# Interface notes on a minibinder for a Bacillales PIN domain-containing protein

The target was a PIN domain-containing protein from Bacillales, and the sequence used may represent only one domain of it. Its binding site was mostly helical, with some loop residues, and mixed aromatic side chains with many charged ones.

Target sequence: MYRKKGRKRLMLDSNLIKQLIKERSELHLNDPKGYDFWERLTELLSANTLETIEFFEACTEQEAYWLSEIFEDISARVNSRDFIECIKRVDRKYPELQLSKDIRVAEDFMDRT

Starting minibinder, 68 residues: MTPEERELAERLIDEAVRQFREAKARGDELDVRYLKRGLIKRNLAELFDDESVFVEVFEELRRRLAEA

A model of the two together, with the target as the first chain:
């Protein structure tokens, strides 16, 4: 049978996301230009919750580190317990990152109007 | 929150608000956008080990910058 996940350009573009993370990682932590990467990555990772969860299930430790900066921004948009449980699994997979604070903020951002 | 943590938090928040107002006064849009988000969350996480204290300070910073 004909099997399609996302019929158009709305499918998650994992290569673009990986490239944006790399570009973010090349800035100083406090560089104000980081804000533009946060906005772009949040948009891409909030478009489809299931595809976002699939990305995080496969992401590297470095990718999780940088994406932790926008956990709360994604959470506010997707408003999904499944997403929160997903990033808790990422924290268990990469415990050296110590993501519990970021996850707590993301939980607090659910149901923001 | 200990008295020491409260003092540190107030100093950090006051300084961030001051920098935000100065960035606005000089028309620096990138600094305004950055400071309106607050200090990068990781800077606060490095300074406040206790998770509940960190969340309290981060939320207060966001509130104060939104009002500035």
């Amino acid at each position: 049978m004909y099997r399609k996940k996302g019929r158009k350009r709305l499918m998650l573009d994992s290569n673009l996301i990986k490239q944006l993370i790399k570009e973010r990682s090349e800035l100083h932590l406090n560089d104000p230009k980081g804000y533009d990467f946060w906005e772009r990555l949040t948009e891409l990772l909030s478009a489809n919750t299931l595809e976002t969860i699939e990305f995080f299930e496969a992401c590297t430790e470095q990718e999780a580190y940088w994406l932790s900066e926008i956990f709360e921004d994604i959470s506010a948009r997707v408003n999904s317990r499944d997403f929160i449980e997903c990033i808790k699994r990422v924290d268990r997979k990469y415990p050296e990152l110590q993501l519990s604070k970021d996850i707590r903020v993301a939980e607090d951002f659910m149901d923001r109007t | 929150m200990t008295p020491e943590e409260r003092e540190l938090a107030e100093r950090l928040i006051d300084e961030a608000v001051r920098q935000f107002r100065e960035a606005k006064a000089r028309g620096d849009e990138l600094d305004v956008r950055y400071l309106k988000r607050g200090l990068i969350k990781r800077n606060l996480a490095e300074l406040f080990d206790d998770e509940s204290v960190f969340v309290e300070v981060f939320e207060e910073l966001r509130r104060r910058l939104a009002e500035a």

All structures and binding changes described here were computed, and none was measured. Each round made one or more replacements in the template, meaning the best binder design up to that point, and was judged against it.

## Helix 2 and its neighbors at the interface

Round 1 assessed Y34D, and the binder was predicted to underperform the template by a wide margin. Y34, on binder helix 2, had rested against target N30, D31, P32 and W38 and hydrogen-bonded to N30. The variant could not be placed reliably. Aspartate probably covered too little of this patch, and it would bring negative charge near target D31.

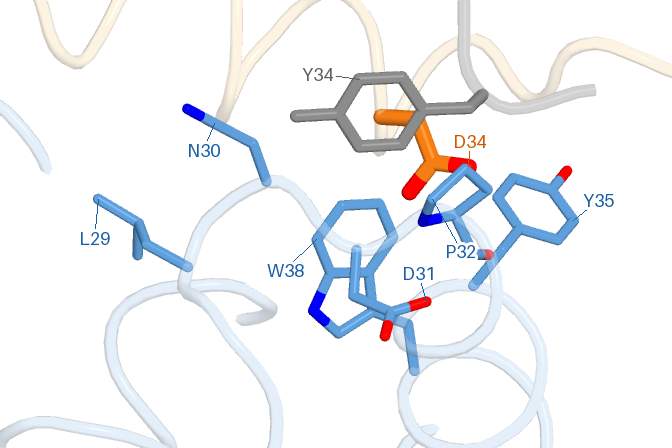
Y34D overlaid on the template's pose, with the old side chain in gray, the new one in orange, and target residues including N30, P32 and W38 in blue. The close-ups each come from a single predicted structure, whose polar contacts are dashed; the text goes by what most predictions agree on, which may be fewer bonds.

For L30A/N43A/V55R in round 2, the computed verdict was strongly unfavorable. Binder L30 had touched target P32 and K33, N43 on helix 3 had hydrogen-bonded to target N30, and V55 on helix 4 had met target R104. No dependable pose emerged. One arginine facing another may have been costly, but the effects could not be separated.

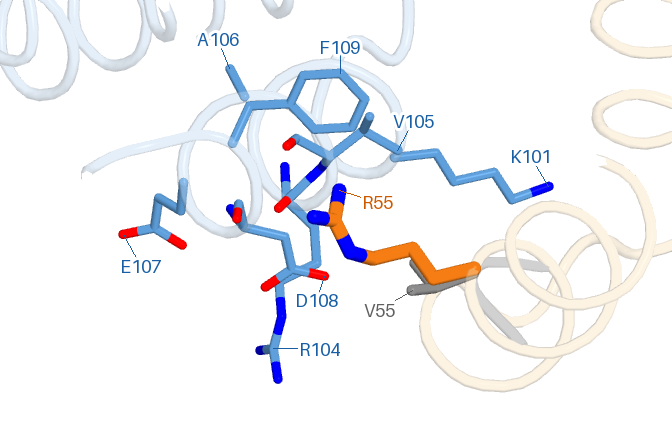
V55R overlaid on the template's pose, near target R104, V105 and D108.

When R33E/E59D/R62M was modeled in round 3, the complex was destabilized. Binder R33 had formed salt bridges with target D36 and E39, while on helix 4, E59 had paired with target R112 and R62 had leaned on target F109. Reversing the charge at position 33 was one possible cause, though the new geometry was uncertain.

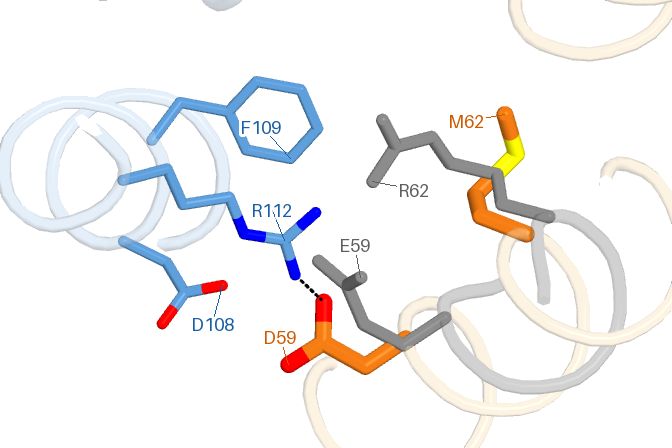
E59D and R62M with target D108, F109 and R112.

In round 4, L30V/Y34T/R42E was expected to weaken the complex greatly. Besides shrinking the side chains over target P32, it removed R42 from binder helix 3. That arginine had contacted target L29, hydrogen-bonded to target Y65 and S68, and paired with target E69. Glutamate might repel E69, but there was no trustworthy pose to check, and the loss could not be assigned to one replacement.

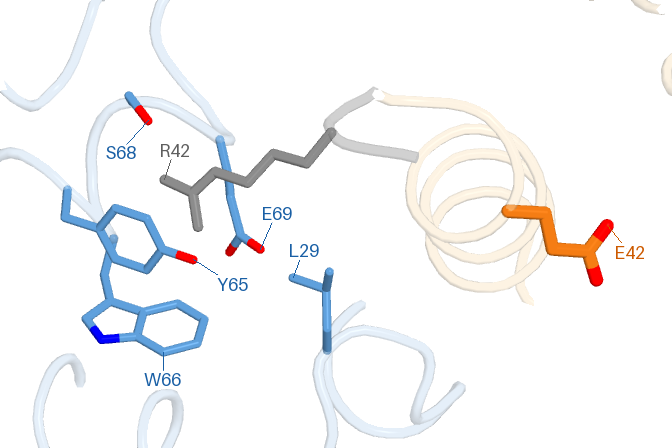
R42E overlaid on the template's pose, near target Y65, S68 and E69.

Variant Y34Q, in round 5, had much lower predicted affinity than the template. Its position on the target was unresolved. Glutamine is uncharged and can still form hydrogen bonds, so the result suggested that the binder missed the flat ring that had covered target P32 and W38.

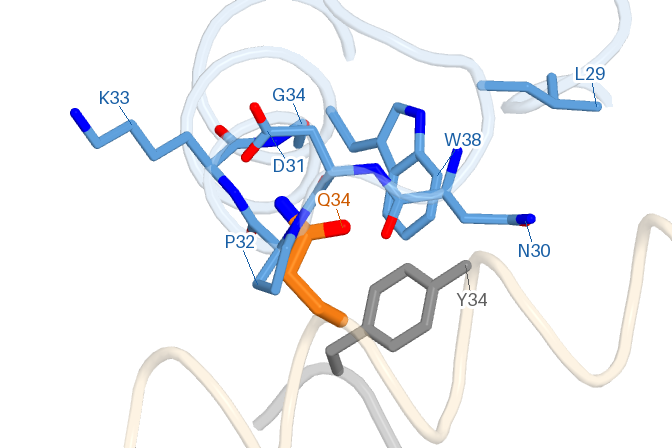
Y34Q overlaid on the template's pose, near target N30, P32 and W38.

## Helix 4 and the charged center of the site

Round 6 assessed F54L, and the binder was predicted to fall far short of the template. F54, on binder helix 4, had lain against target K101 and V105, and the variant found no convincing placement. Leucine is also hydrophobic, so the size or shape of the ring probably mattered.

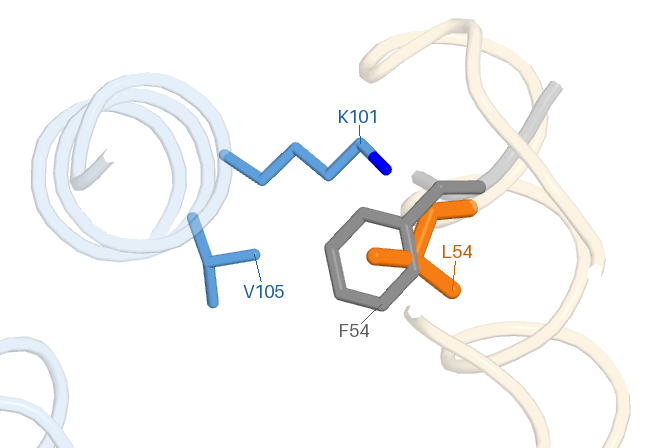
F54L overlaid on the template's pose, beside target K101 and V105.

The modeled verdict on R62F in round 7 was unfavorable. Binder R62 had contacted target F109 while sitting near the like charge of target R112. Phenylalanine could in principle remove that repulsion and stack with F109, but the pose was uncertain and the contacts did not explain the loss.

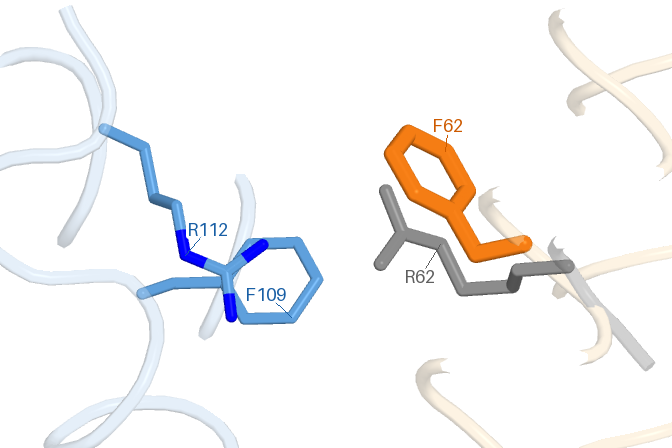
R62F with target F109 and R112.

When L30I/A45M/F58N was modeled in round 8, the complex was severely destabilized. Binder L30 had met target P32 and K33, the backbone of binder A45 had hydrogen-bonded to target K101, and binder F58 had covered target V105. A polar asparagine would suit that valine poorly, although no reliable structure or single replacement tested this reading.

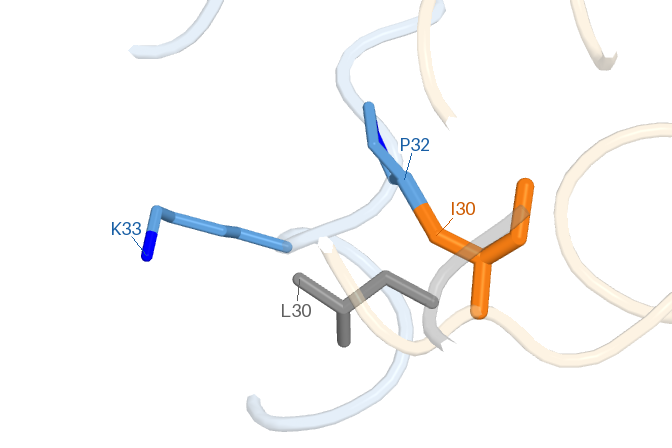
L30I with target P32 and K33.

In round 9, R33K/R37K/A45D was expected to weaken the complex sharply. R37, on binder helix 2, had lain along target Y35 and W38, hydrogen-bonded to the backbone of target E69, and paired with target E72 and D73. Lysine at 33 and 37 kept the charge but lacked arginine's flat, multiply bonding tip, and D45 added an acid near the target's acidic center. With the pose unresolved, any of these could have contributed.

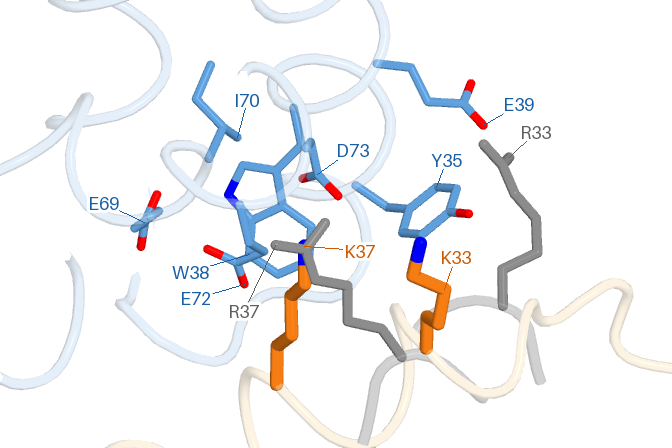
R37K and R33K overlaid on the template's pose, near target Y35, W38, E39, E72 and D73.

Variant V55L, in round 10, had higher predicted affinity and became the template. Like valine, leucine rested on target R104, and its longer reach may have fitted the nonpolar stem of that arginine better. Elsewhere, binder K41 gained contact with target V105, while binder E51 lost its hold on target S100.

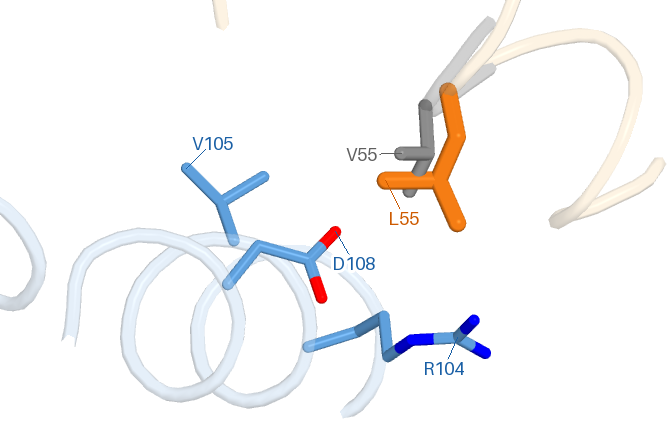
V55L with target R104, V105 and D108.

Round 11 assessed K41R, and the binder was predicted to perform far below the new template. K41, on binder helix 3, had bridged target E72 and D102, touched target V105 and hydrogen-bonded to the backbone of target S68. The arginine variant had no well-defined pose. Since the charge was unchanged, this spot seemed to need lysine's compact tip.

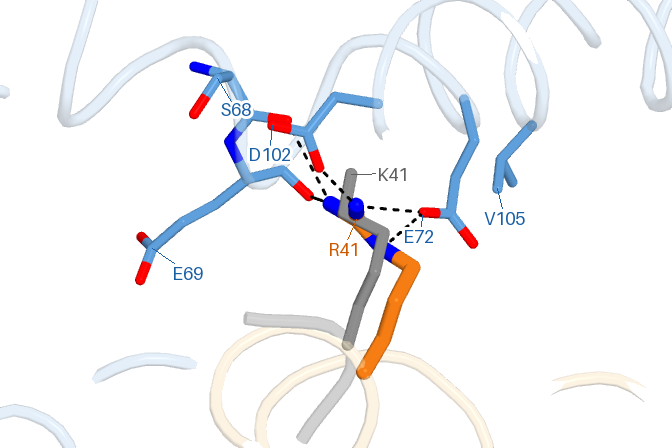
K41R with target S68, E72, D102 and V105.

## The target's P32 patch and the opposite end of the site

For Y34F/F48V/E51W in round 12, the computed verdict was strongly unfavorable. Binder Y34 had hydrogen-bonded to the backbone of target N30, the backbone of binder loop residue F48 had bonded to target K101, and E51 on helix 4 had touched target R104. The variant lost a hydroxyl, a loop ring and a negative charge together. It could not be placed with confidence, and the cause remained open.

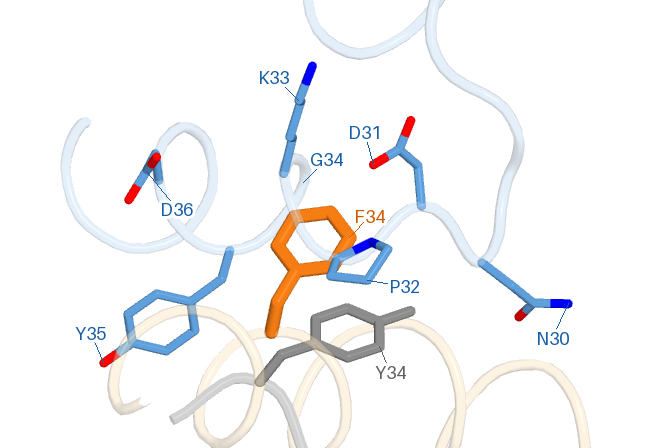
Y34F overlaid on the template's pose, near target N30, D31, P32 and Y35.

When L30I/Y34K/R37D was modeled in round 13, the complex was destabilized. Binder I30 kept only target P32, K34 only target N30, and D37 only target Y35. The salt bridges from position 37 to target E72 and D73 disappeared, although binder E51 regained its hydrogen bond to target S100. Thinner packing and lost charge pairing plausibly accounted for the decline, but did not explain why it was milder than with Y34D or Y34Q alone.

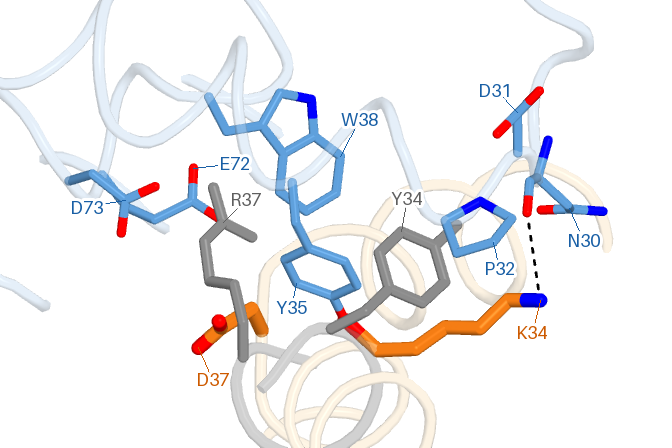
R37D and Y34K with target N30, Y35, W38, E72 and D73.

In round 14, R62V was expected to weaken the complex. Valine made no lasting contact with the target, apparently being too short to reach target F109 as arginine had. Binder E51 picked up bonds to target S100 and R104, but these did not offset the loss.

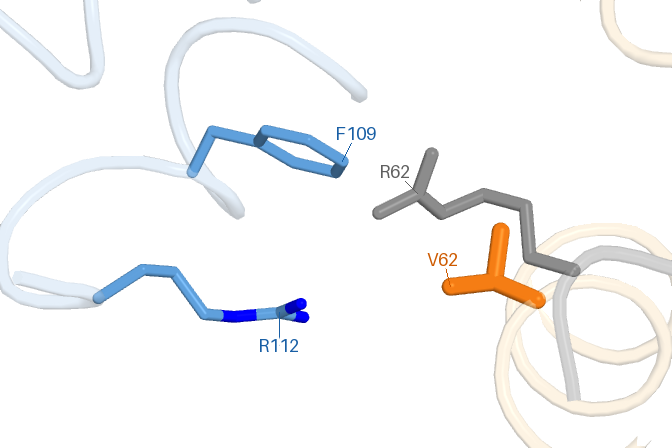
R62V with target F109 and R112.

Variant R33Q/Y34F/N43V, in round 15, had higher predicted affinity, and all three replacements joined V55L in the template. Binder Q33 lay against target Y35, the only contact R33 had retained in the previous template. Binder F34 kept the ring contacts with target N30, D31, P32, Y35 and W38. Both it and V43 gave up hydrogen bonds to target N30, while binder E51 gained a hydrogen bond to target S100 and a salt bridge to target R104. No single replacement could take the credit, but the tyrosine hydroxyl appeared dispensable, which pointed toward F48V or E51W as the trouble in round 12.

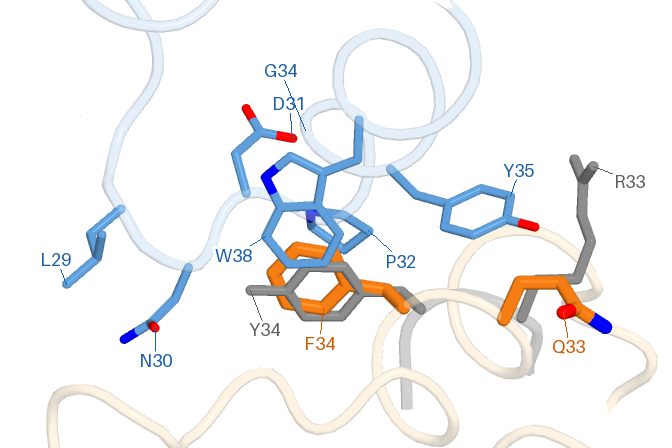
Y34F and R33Q with target N30, P32, Y35 and W38.

## Positions facing target N30 and S100

Round 16 assessed the reversal V43N, and the binder was predicted to perform about like the template, so V43 stayed. Asparagine restored the hydrogen bond to target N30, where valine had no persistent contact. That bond may only have repaid the cost of shedding water. The gain in round 15 thus more likely came from R33Q, Y34F or both.

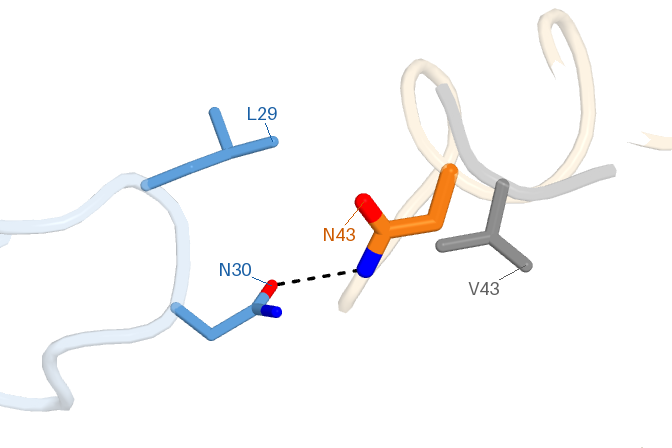
V43N with target L29 and N30.

The modeled verdict on E51Q in round 17 was strongly unfavorable. Binder E51 had hydrogen-bonded to target S100 and formed a salt bridge with target R104, and the variant's binding mode was unclear. Glutamine has nearly the same shape, so the negative charge probably mattered beside target K101 and R104.

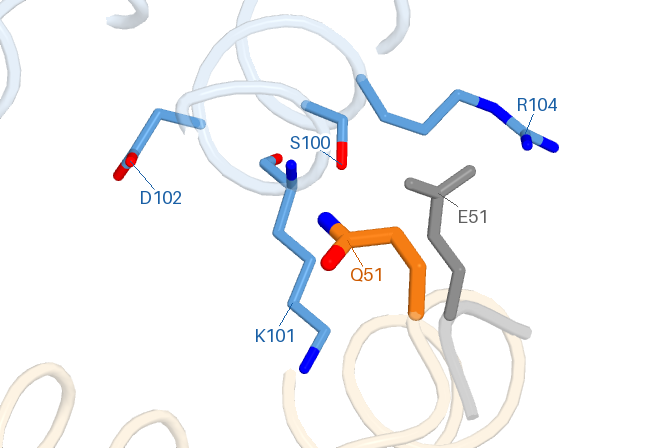
E51Q overlaid on the template's pose, near target S100, K101 and R104.

When L39G was modeled in round 18, the complex was stabilized, and the replacement was kept. L39, on binder helix 3, had only grazed target N30 and W38, and glycine retained a marginal contact with W38. Binder R42 also lost its salt bridge to target E69. These contacts did not explain the gain, though removing bulk may have let the helices settle differently.

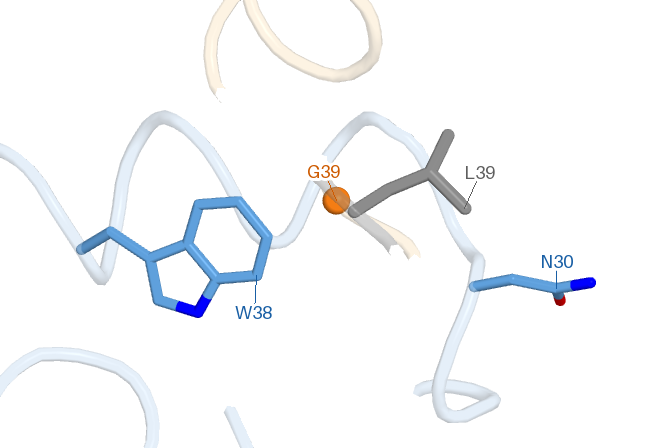
L39G with target N30 and W38.

## The interface as a whole

The best design was the round 18 variant, which carried R33Q/Y34F/L39G/N43V/V55L. It was predicted to bind far better than the starting design, and its interface was modeled with confidence.

Final sequence: MTPEERELAERLIDEAVRQFREAKARGDELDVQFLKRGGIKRVLAELFDDESVFLEVFEELRRRLAEA

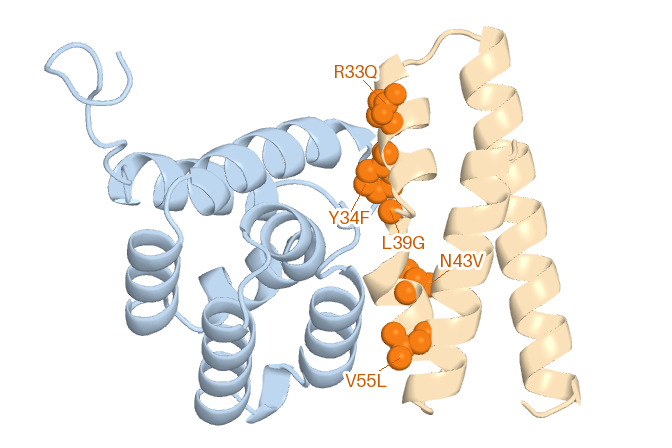
The whole final complex, with the target in pale blue, the binder in pale orange and the side chains that differ from the start as orange spheres.

On binder helix 2, the predictions favored an aromatic ring at 34 over target P32 and W38, with phenylalanine sufficient. In the acidic center they favored lysine specifically at 41, between target E72 and D102. Binder L30, R37 and R42 also carried the interface, although they were only replaced in combinations. On helix 4, the preferred set was an acid at 51 near target R104, phenylalanine at 54 and leucine at 55 around target V105, and arginine at 62 reaching target F109. Binder F58 completed that hydrophobic face but was never varied alone. At the margins, glutamine served at 33, glycine was preferred to leucine at 39, and position 43 accepted valine or asparagine.

The predictions argued against polar, nonaromatic residues at 34, neutralizing 51, and putting valine or phenylalanine at 62. Every combination that placed an acid at 33, 37 or 42, facing the target's own acids, also fared worse. Even conservative replacements were costly at 41 and 54, where the target appeared to select for shape as well as charge or hydrophobicity.